# Substitutions in a minibinder against 3-oxoacyl-[acyl-carrier-protein] reductase MabA

Target sequence: MMRLEGRIAMVTGGAGGIGRAICRHFAEAGATVAVCDLDGVGAQAVAATLPGLSAGFAIDVRDSAVVAETVNAIRERLGEIEILVNNAGIDTIEKFVDSTERRWRAVVEVNYLGTVIVSRAVLDSMIERRWGRIINIGSDAGRVGSSGEVVYSGTKGAIVAFSKALAREMATQGITVNTVCPGPTDTALLKKVADASQGMHDALARAIPMKRIGTPDDIAPAVTFFASDGASYVTGQTLSVSGGLTMV

Starting binder sequence: YEERFEDLKEVFEVEIEEFEKQIGNGKYQEEFKELKEEFEEEREDYYEEYEEIKESGDDDYDEEMNELLLAMYNTALIYAIRFVRLLEKAKQ

Predicted starting complex, target first:
Amino acid sequence: MMRLEGRIAMVTGGAGGIGRAICRHFAEAGATVAVCDLDGVGAQAVAATLPGLSAGFAIDVRDSAVVAETVNAIRERLGEIEILVNNAGIDTIEKFVDSTERRWRAVVEVNYLGTVIVSRAVLDSMIERRWGRIINIGSDAGRVGSSGEVVYSGTKGAIVAFSKALAREMATQGITVNTVCPGPTDTALLKKVADASQGMHDALARAIPMKRIGTPDDIAPAVTFFASDGASYVTGQTLSVSGGLTMV
Amino acid sequence: YEERFEDLKEVFEVEIEEFEKQIGNGKYQEEFKELKEEFEEEREDYYEEYEEIKESGDDDYDEEMNELLLAMYNTALIYAIRFVRLLEKAKQ
Repeated sequence: MMRLEGRIAMVTGGAGGIGRAICRHFAEAGATVAVCDLDGVGAQAVAATLPGLSAGFAIDVRDSAVVAETVNAIRERLGEIEILVNNAGIDTIEKFVDSTERRWRAVVEVNYLGTVIVSRAVLDSMIERRWGRIINIGSDAGRVGSSGEVVYSGTKGAIVAFSKALAREMATQGITVNTVCPGPTDTALLKKVADASQGMHDALARAIPMKRIGTPDDIAPAVTFFASDGASYVTGQTLSVSGGLTMV
Repeated sequence: YEERFEDLKEVFEVEIEEFEKQIGNGKYQEEFKELKEEFEEEREDYYEEYEEIKESGDDDYDEEMNELLLAMYNTALIYAIRFVRLLEKAKQ
């Protein structure tokens, strides 16, 4: 069992599907979790379901002043942040030629700049303590590009490159930086596909080597491993958790 | 790889017809036709690329095939989502 006893973890996007599962797995492993989401009420609701002293916080990852205030609030209420999961993200599904600058900017600001801003906000404390874990949630789309997700794919690729560069800079500081890339995961959107066509849903599941769509609970253990003491020699890595859909 | 490719072909060739039946002759029939044609064009590009990789025998075979199959999967999923969204509009 990967144990996080005594660790304080910040999870962005923590009110949503994968984020919620990460928060629960972290808390079950003994961490105190700062559940962070643009939906502060949702974040508080998730935190209330967790054992221990976990708490919910509103955050807009695009706004460095808000992020700083949130990090300080976490510090005051729970303590110094040792584990950061950058999971907040948005997607736009559209052909690039039909896309708009407003949507490009929104996706880049949340997915990439938000990762940068939050990482910068927690890093000094990790450096001072000479211990830290940063786990960034990528996507298989960032590995090969995905038609209909052109700008989103770019942001997820950028997260991988950012993670490797930061890992190099932090290598002597006791801080690891890694990326988890979920494959297709059972979320509200995929449930709509199943409702409209069970045959389509089943065909998409069969195309995965393990013959099923993943769940948030399939993703969270990999994140928990990267957060643990057992992962101390693992940095700069990109891991797809996809049931074998990605094998690189 | 061949089993994975055949499973993805089922999505591209068979399951889209189920969405067409649900749209019927309704308000969004032309938009569905356009979306289906976009999907079919991408499908043909993937089929051609699959055959090229299979025939080449290059040192990069495993890497190229894994990238292709992942891209095919992502495209199938994205179009499934786009078809669902069109179907939801048609039911309103």

Nothing here has been tested in the laboratory: all structures and effects on binding are computed.

## D7Y and R85M

Together, D7Y and R85M are expected to leave binding about as it is. In the binder's first helix, Y7 still lies against target R206 and A207 but cannot keep the salt bridge to K211. In the third helix, M85 only grazes target I93. Neither original charge appears essential, and the starting design stays.

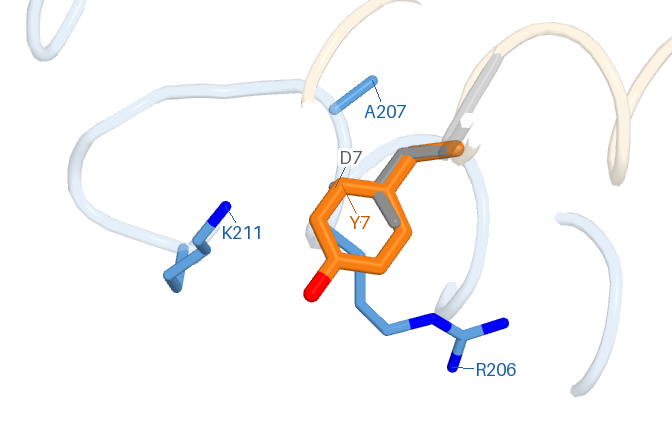
D7Y beside target R206, A207 and K211, with the old side chain gray, the new one orange and target residues blue. These views use one predicted model apiece and draw its polar contacts as dashes; the text counts only contacts that most of the models share.

## Y73F and V84Q

With Y73F and V84Q in the binder, predicted affinity roughly holds. F73 keeps the ring's contacts with target P184, L204, A207, I208 and L245 but loses the hydrogen bond to the L204 backbone. Q84 additionally reaches target A196. The ring may matter more than its hydroxyl, although Q84 could mask a loss. Neither substitution is kept.

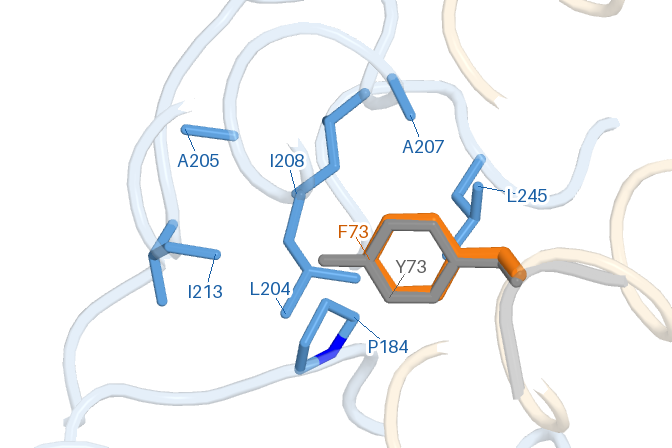
Y73F among target residues including P184, L204, I208 and L245.

## E42K and I78E

Put simply, E42K and I78E leave the modelled binder sticking much as before. K42, in the second helix, loses the hydrogen bond to target S147. E78 forms one instead, staying beside target I93 and exchanging E149 for G148. These changes may offset each other, and the pair is dropped.

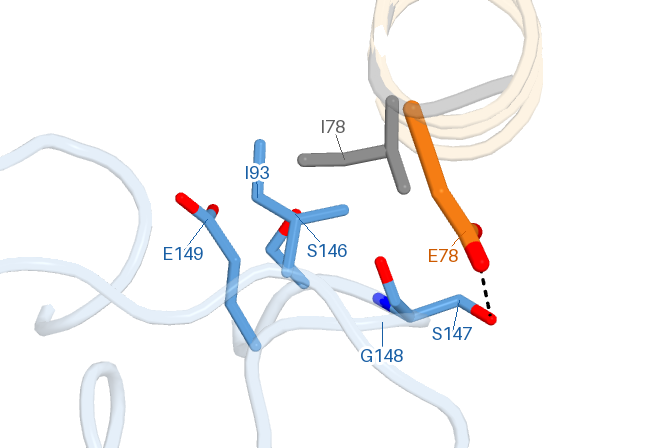
I78E beside target I93, S147, G148 and E149.

## D7G and A76K

The computed result for D7G and A76K is essentially unaltered binding. Glycine gives up the contacts of D7, including the salt bridge to target K211, while the longer K76 reaches target L204. Binder F12 also replaces V11 against target A203 and L204. Position 7 again seems tolerant, and the starting design remains.

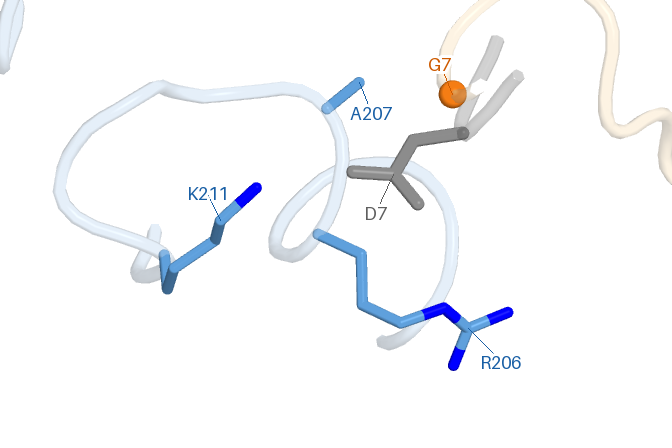
D7G near target R206, A207 and K211.

## V14E and D45A

The V14E and D45A mutant is predicted to bind more strongly, and it becomes the best design so far. Neither position touches the target consistently, before or after. Binder F12 gains target M200, A203 and L204, while binder E10 loses its salt bridge to R206. The same F12 contacts accompany no gain in the previous mutant, so the contacts do not explain this result.

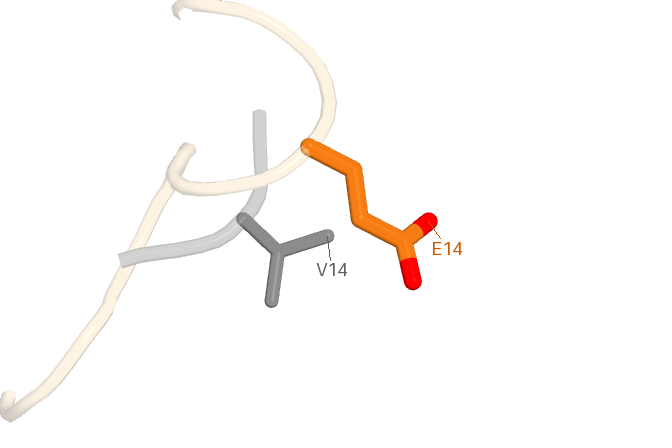
V14E, with no target residue close enough to draw.

## F12Y, L70V, N74L and I78V

Prediction places F12Y, L70V, N74L and I78V about level with the best design so far. Y12 retains the phenylalanine's partners, and L74 settles against target A141 and S146, which asparagine only brushes. V70 trades target D140 for T246, and the shorter V78 loses target I93. Gains and losses plausibly balance, and none of these substitutions is retained.

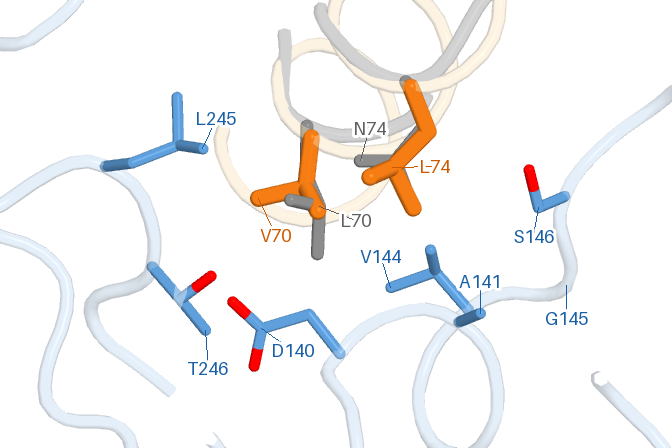
L70V and N74L near target D140, A141, V144, S146, L245 and T246.

## F19Y, E42K, K54E and K91R

The combination of F19Y, E42K, K54E and K91R is expected to weaken binding, and is discarded. Y19 loses target A196, and binder F12 leaves the interface. K42 still hydrogen-bonds to target S147 but forfeits the salt bridge that E42 now makes with target K95. Positions 54 and 91 make no lasting contact. Facing one lysine with another may hurt, but E42K is tolerated alongside I78E, so the cause is uncertain.

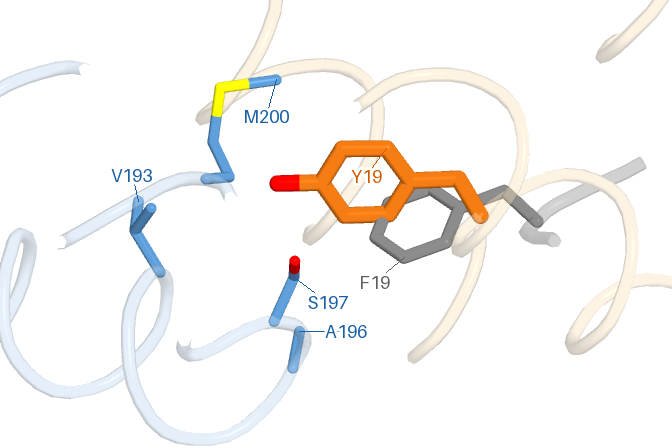
F19Y beside target V193, A196, S197 and M200.

## E15I, K33E, V84A and R85Q

When E15I, K33E, V84A and R85Q enter the binder, predicted affinity rises, and all four carry forward into the new best design so far. I15 replaces a charge with a nonpolar side chain against target M200, a plausibly better match. A84 keeps target V193 but releases A196, Q85 leaves target I93 and skims L189, and position 33 stays out of contact. Binder V11 takes over target A203 and L204 from F12, and binder E14 reaches G199. No single substitution can be credited.

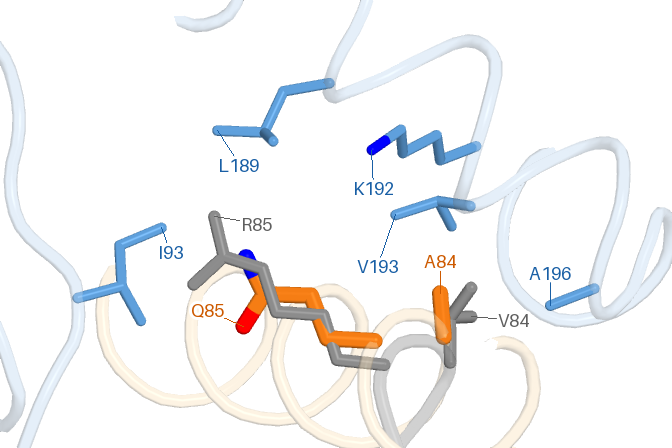
V84A and R85Q near target I93, L189, K192, V193 and A196.

## Y73F, I81V, F83M and E88D

In short, Y73F, I81V, F83M and E88D make the modelled binder stick less tightly, and are set aside. F73 again lacks the hydrogen bond to target L204, and M83 keeps target M200 but loses A196. V81 retains target I93, L189 and V193, and D88 preserves the salt bridge to target K192. Because Y73F is tolerated with V84Q, the smaller side chains at 81, 83 and 88 may contribute to the decline.

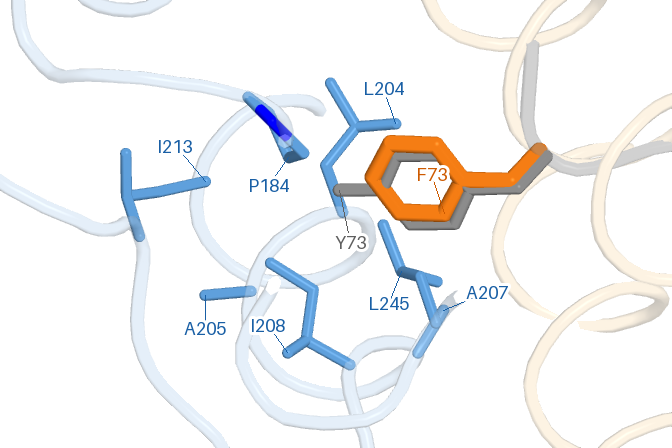
Y73F surrounded by target P184, L204, A207, I208 and L245.

## E18L and T75N

For E18L and T75N, the computation gives weaker binding, so neither is adopted. L18 still rests against target S197 and M200 but cannot hydrogen-bond to the serine as glutamate does. Position 75 only skirts target S147 in either form. Binder E14 also moves from target G199 and M200 to R206. The lost hydrogen bond is a reasonable, though unisolated, explanation.

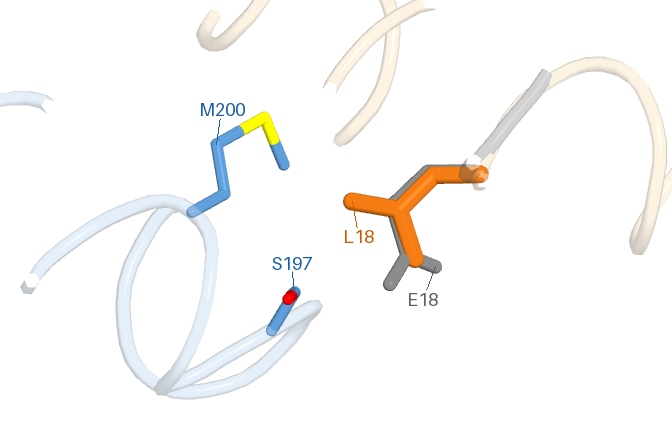
E18L beside target S197 and M200.

## E41G and D60E

The E41G and D60E mutant is predicted to bind about as strongly, leaving the best design so far unchanged. Position 41 in the second helix and position 60 in a loop have no sustained contact with the target in either form, consistent with the neutral result.

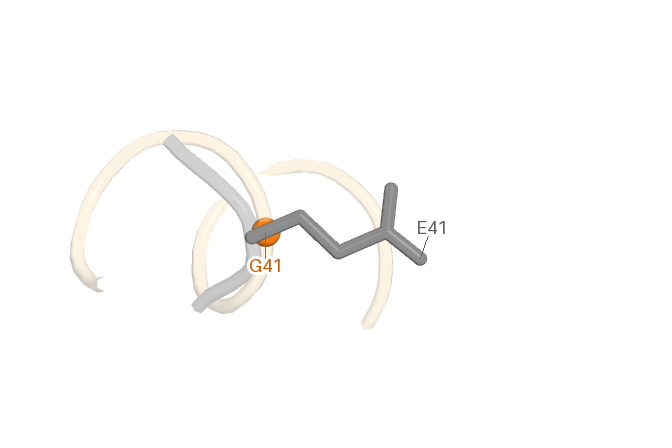
E41G, with no target residue near enough to show.

## E14K, Y73R, I78M and I81L

Modelling ranks E14K, Y73R, I78M and I81L far below the best design so far, which stands. R73 keeps target P184 and L245 but loses L204, A207, I208 and the backbone hydrogen bond. K14 exchanges target M200 for A203, while M78 and L81 keep their partners. The likeliest cause is a charged, flexible side chain in a nonpolar pocket that accommodates both tyrosine and phenylalanine, though Y73R is not tested alone.

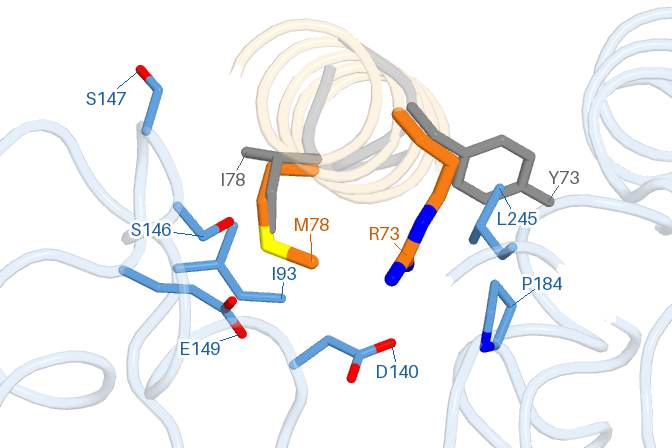
Y73R and I78M with target residues including I93, E149, P184 and L245.

## I15M and A80M

I15M and A80M are expected to weaken binding greatly, and are not carried forward. M15 still meets target M200, while M80 adds target L204 to V193 and M200. Elsewhere, binder D7, V11 and E14 lose target A207, L204 and M200, respectively. Methionine may overfill the space that suits alanine and displace the first helix, although I15M could share responsibility.

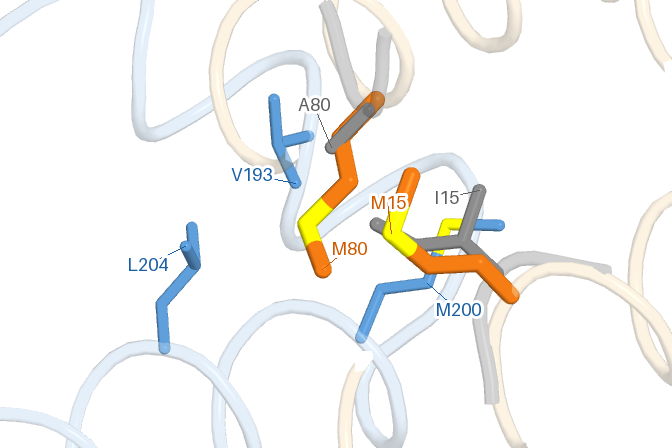
A80M and I15M beside target V193, M200 and L204.

## G24A and N74Q

Introducing G24A and N74Q leaves predicted affinity roughly steady, and neither is kept. Position 24 remains out of contact with the target. Q74, like asparagine, only glances off target D140, A141 and S146, so there is apparently little to gain or lose.

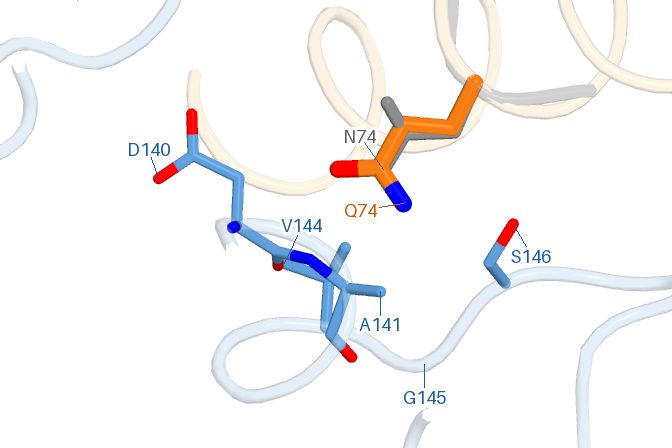
N74Q near target D140, A141, V144, G145 and S146.

## E14K, E67R, L77V and F83M

Simply stated, E14K, E67R, L77V and F83M loosen the binder's predicted hold, and are also dropped. K14 leaves target G199 and M200 for A203, while R67 maintains contact with target V144. The shorter V77 scarcely reaches target L190 and L204, and M83 loses target A196 and most of its contact with M200. Thinner nonpolar packing along the third helix is a plausible cause.

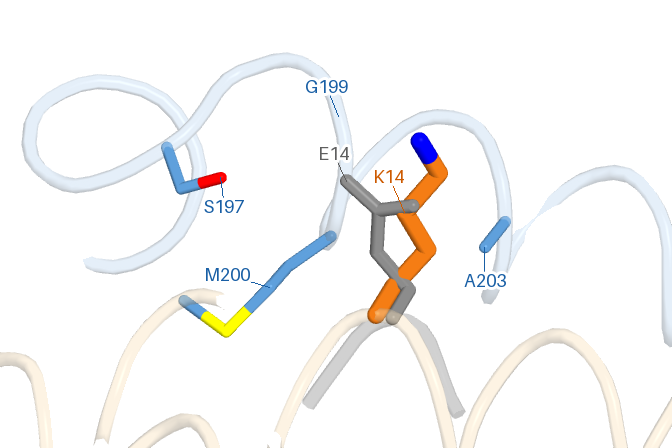
E14K near target S197, G199, M200 and A203.

## The final design

The best design overall carries V14E, E15I, K33E, D45A, V84A and R85Q. It is predicted to bind far better than the starting design, with a confidently modelled interface.

Final binder sequence: YEERFEDLKEVFEEIIEEFEKQIGNGKYQEEFEELKEEFEEEREAYYEEYEEIKESGDDDYDEEMNELLLAMYNTALIYAIRFAQLLEKAKQ

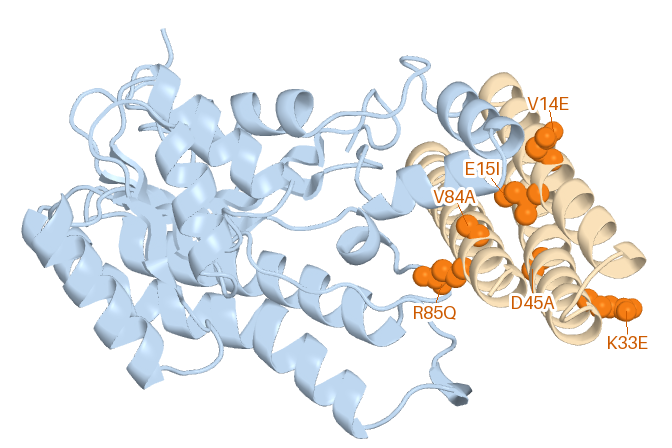
The final complex, with the target pale blue, the binder pale orange and side chains that differ from the start as orange spheres.

## What the target wants from a binder

Because every mutant combines substitutions, preferences at individual positions remain inferences. The predictions favor a largely nonpolar third helix, with an aromatic ring at binder position 73 among target P184, L204, A207, I208 and L245. They favor leucine at 77 against target L190 and L204, isoleucine at 81 against I93, L189 and V193, and phenylalanine at 83 over A196 and M200. Small alanines at 80 and 84 suit the surface around target V193.

In the first helix, the favored arrangement sets binder V11 against target A203 and L204, E14 and I15 beside M200, and E18 in a hydrogen bond with S197. Binder E38 and E88 complement target K95 and K192, though their value is not isolated. Binder positions 7, 74 and 78 appear more permissive.

The predictions argue most strongly against the combinations that put arginine at 73 or methionine at 15 and 80. Lysine at 14, leucine at 18, valine at 77 and methionine at 83 also appear only in mutants expected to bind more weakly.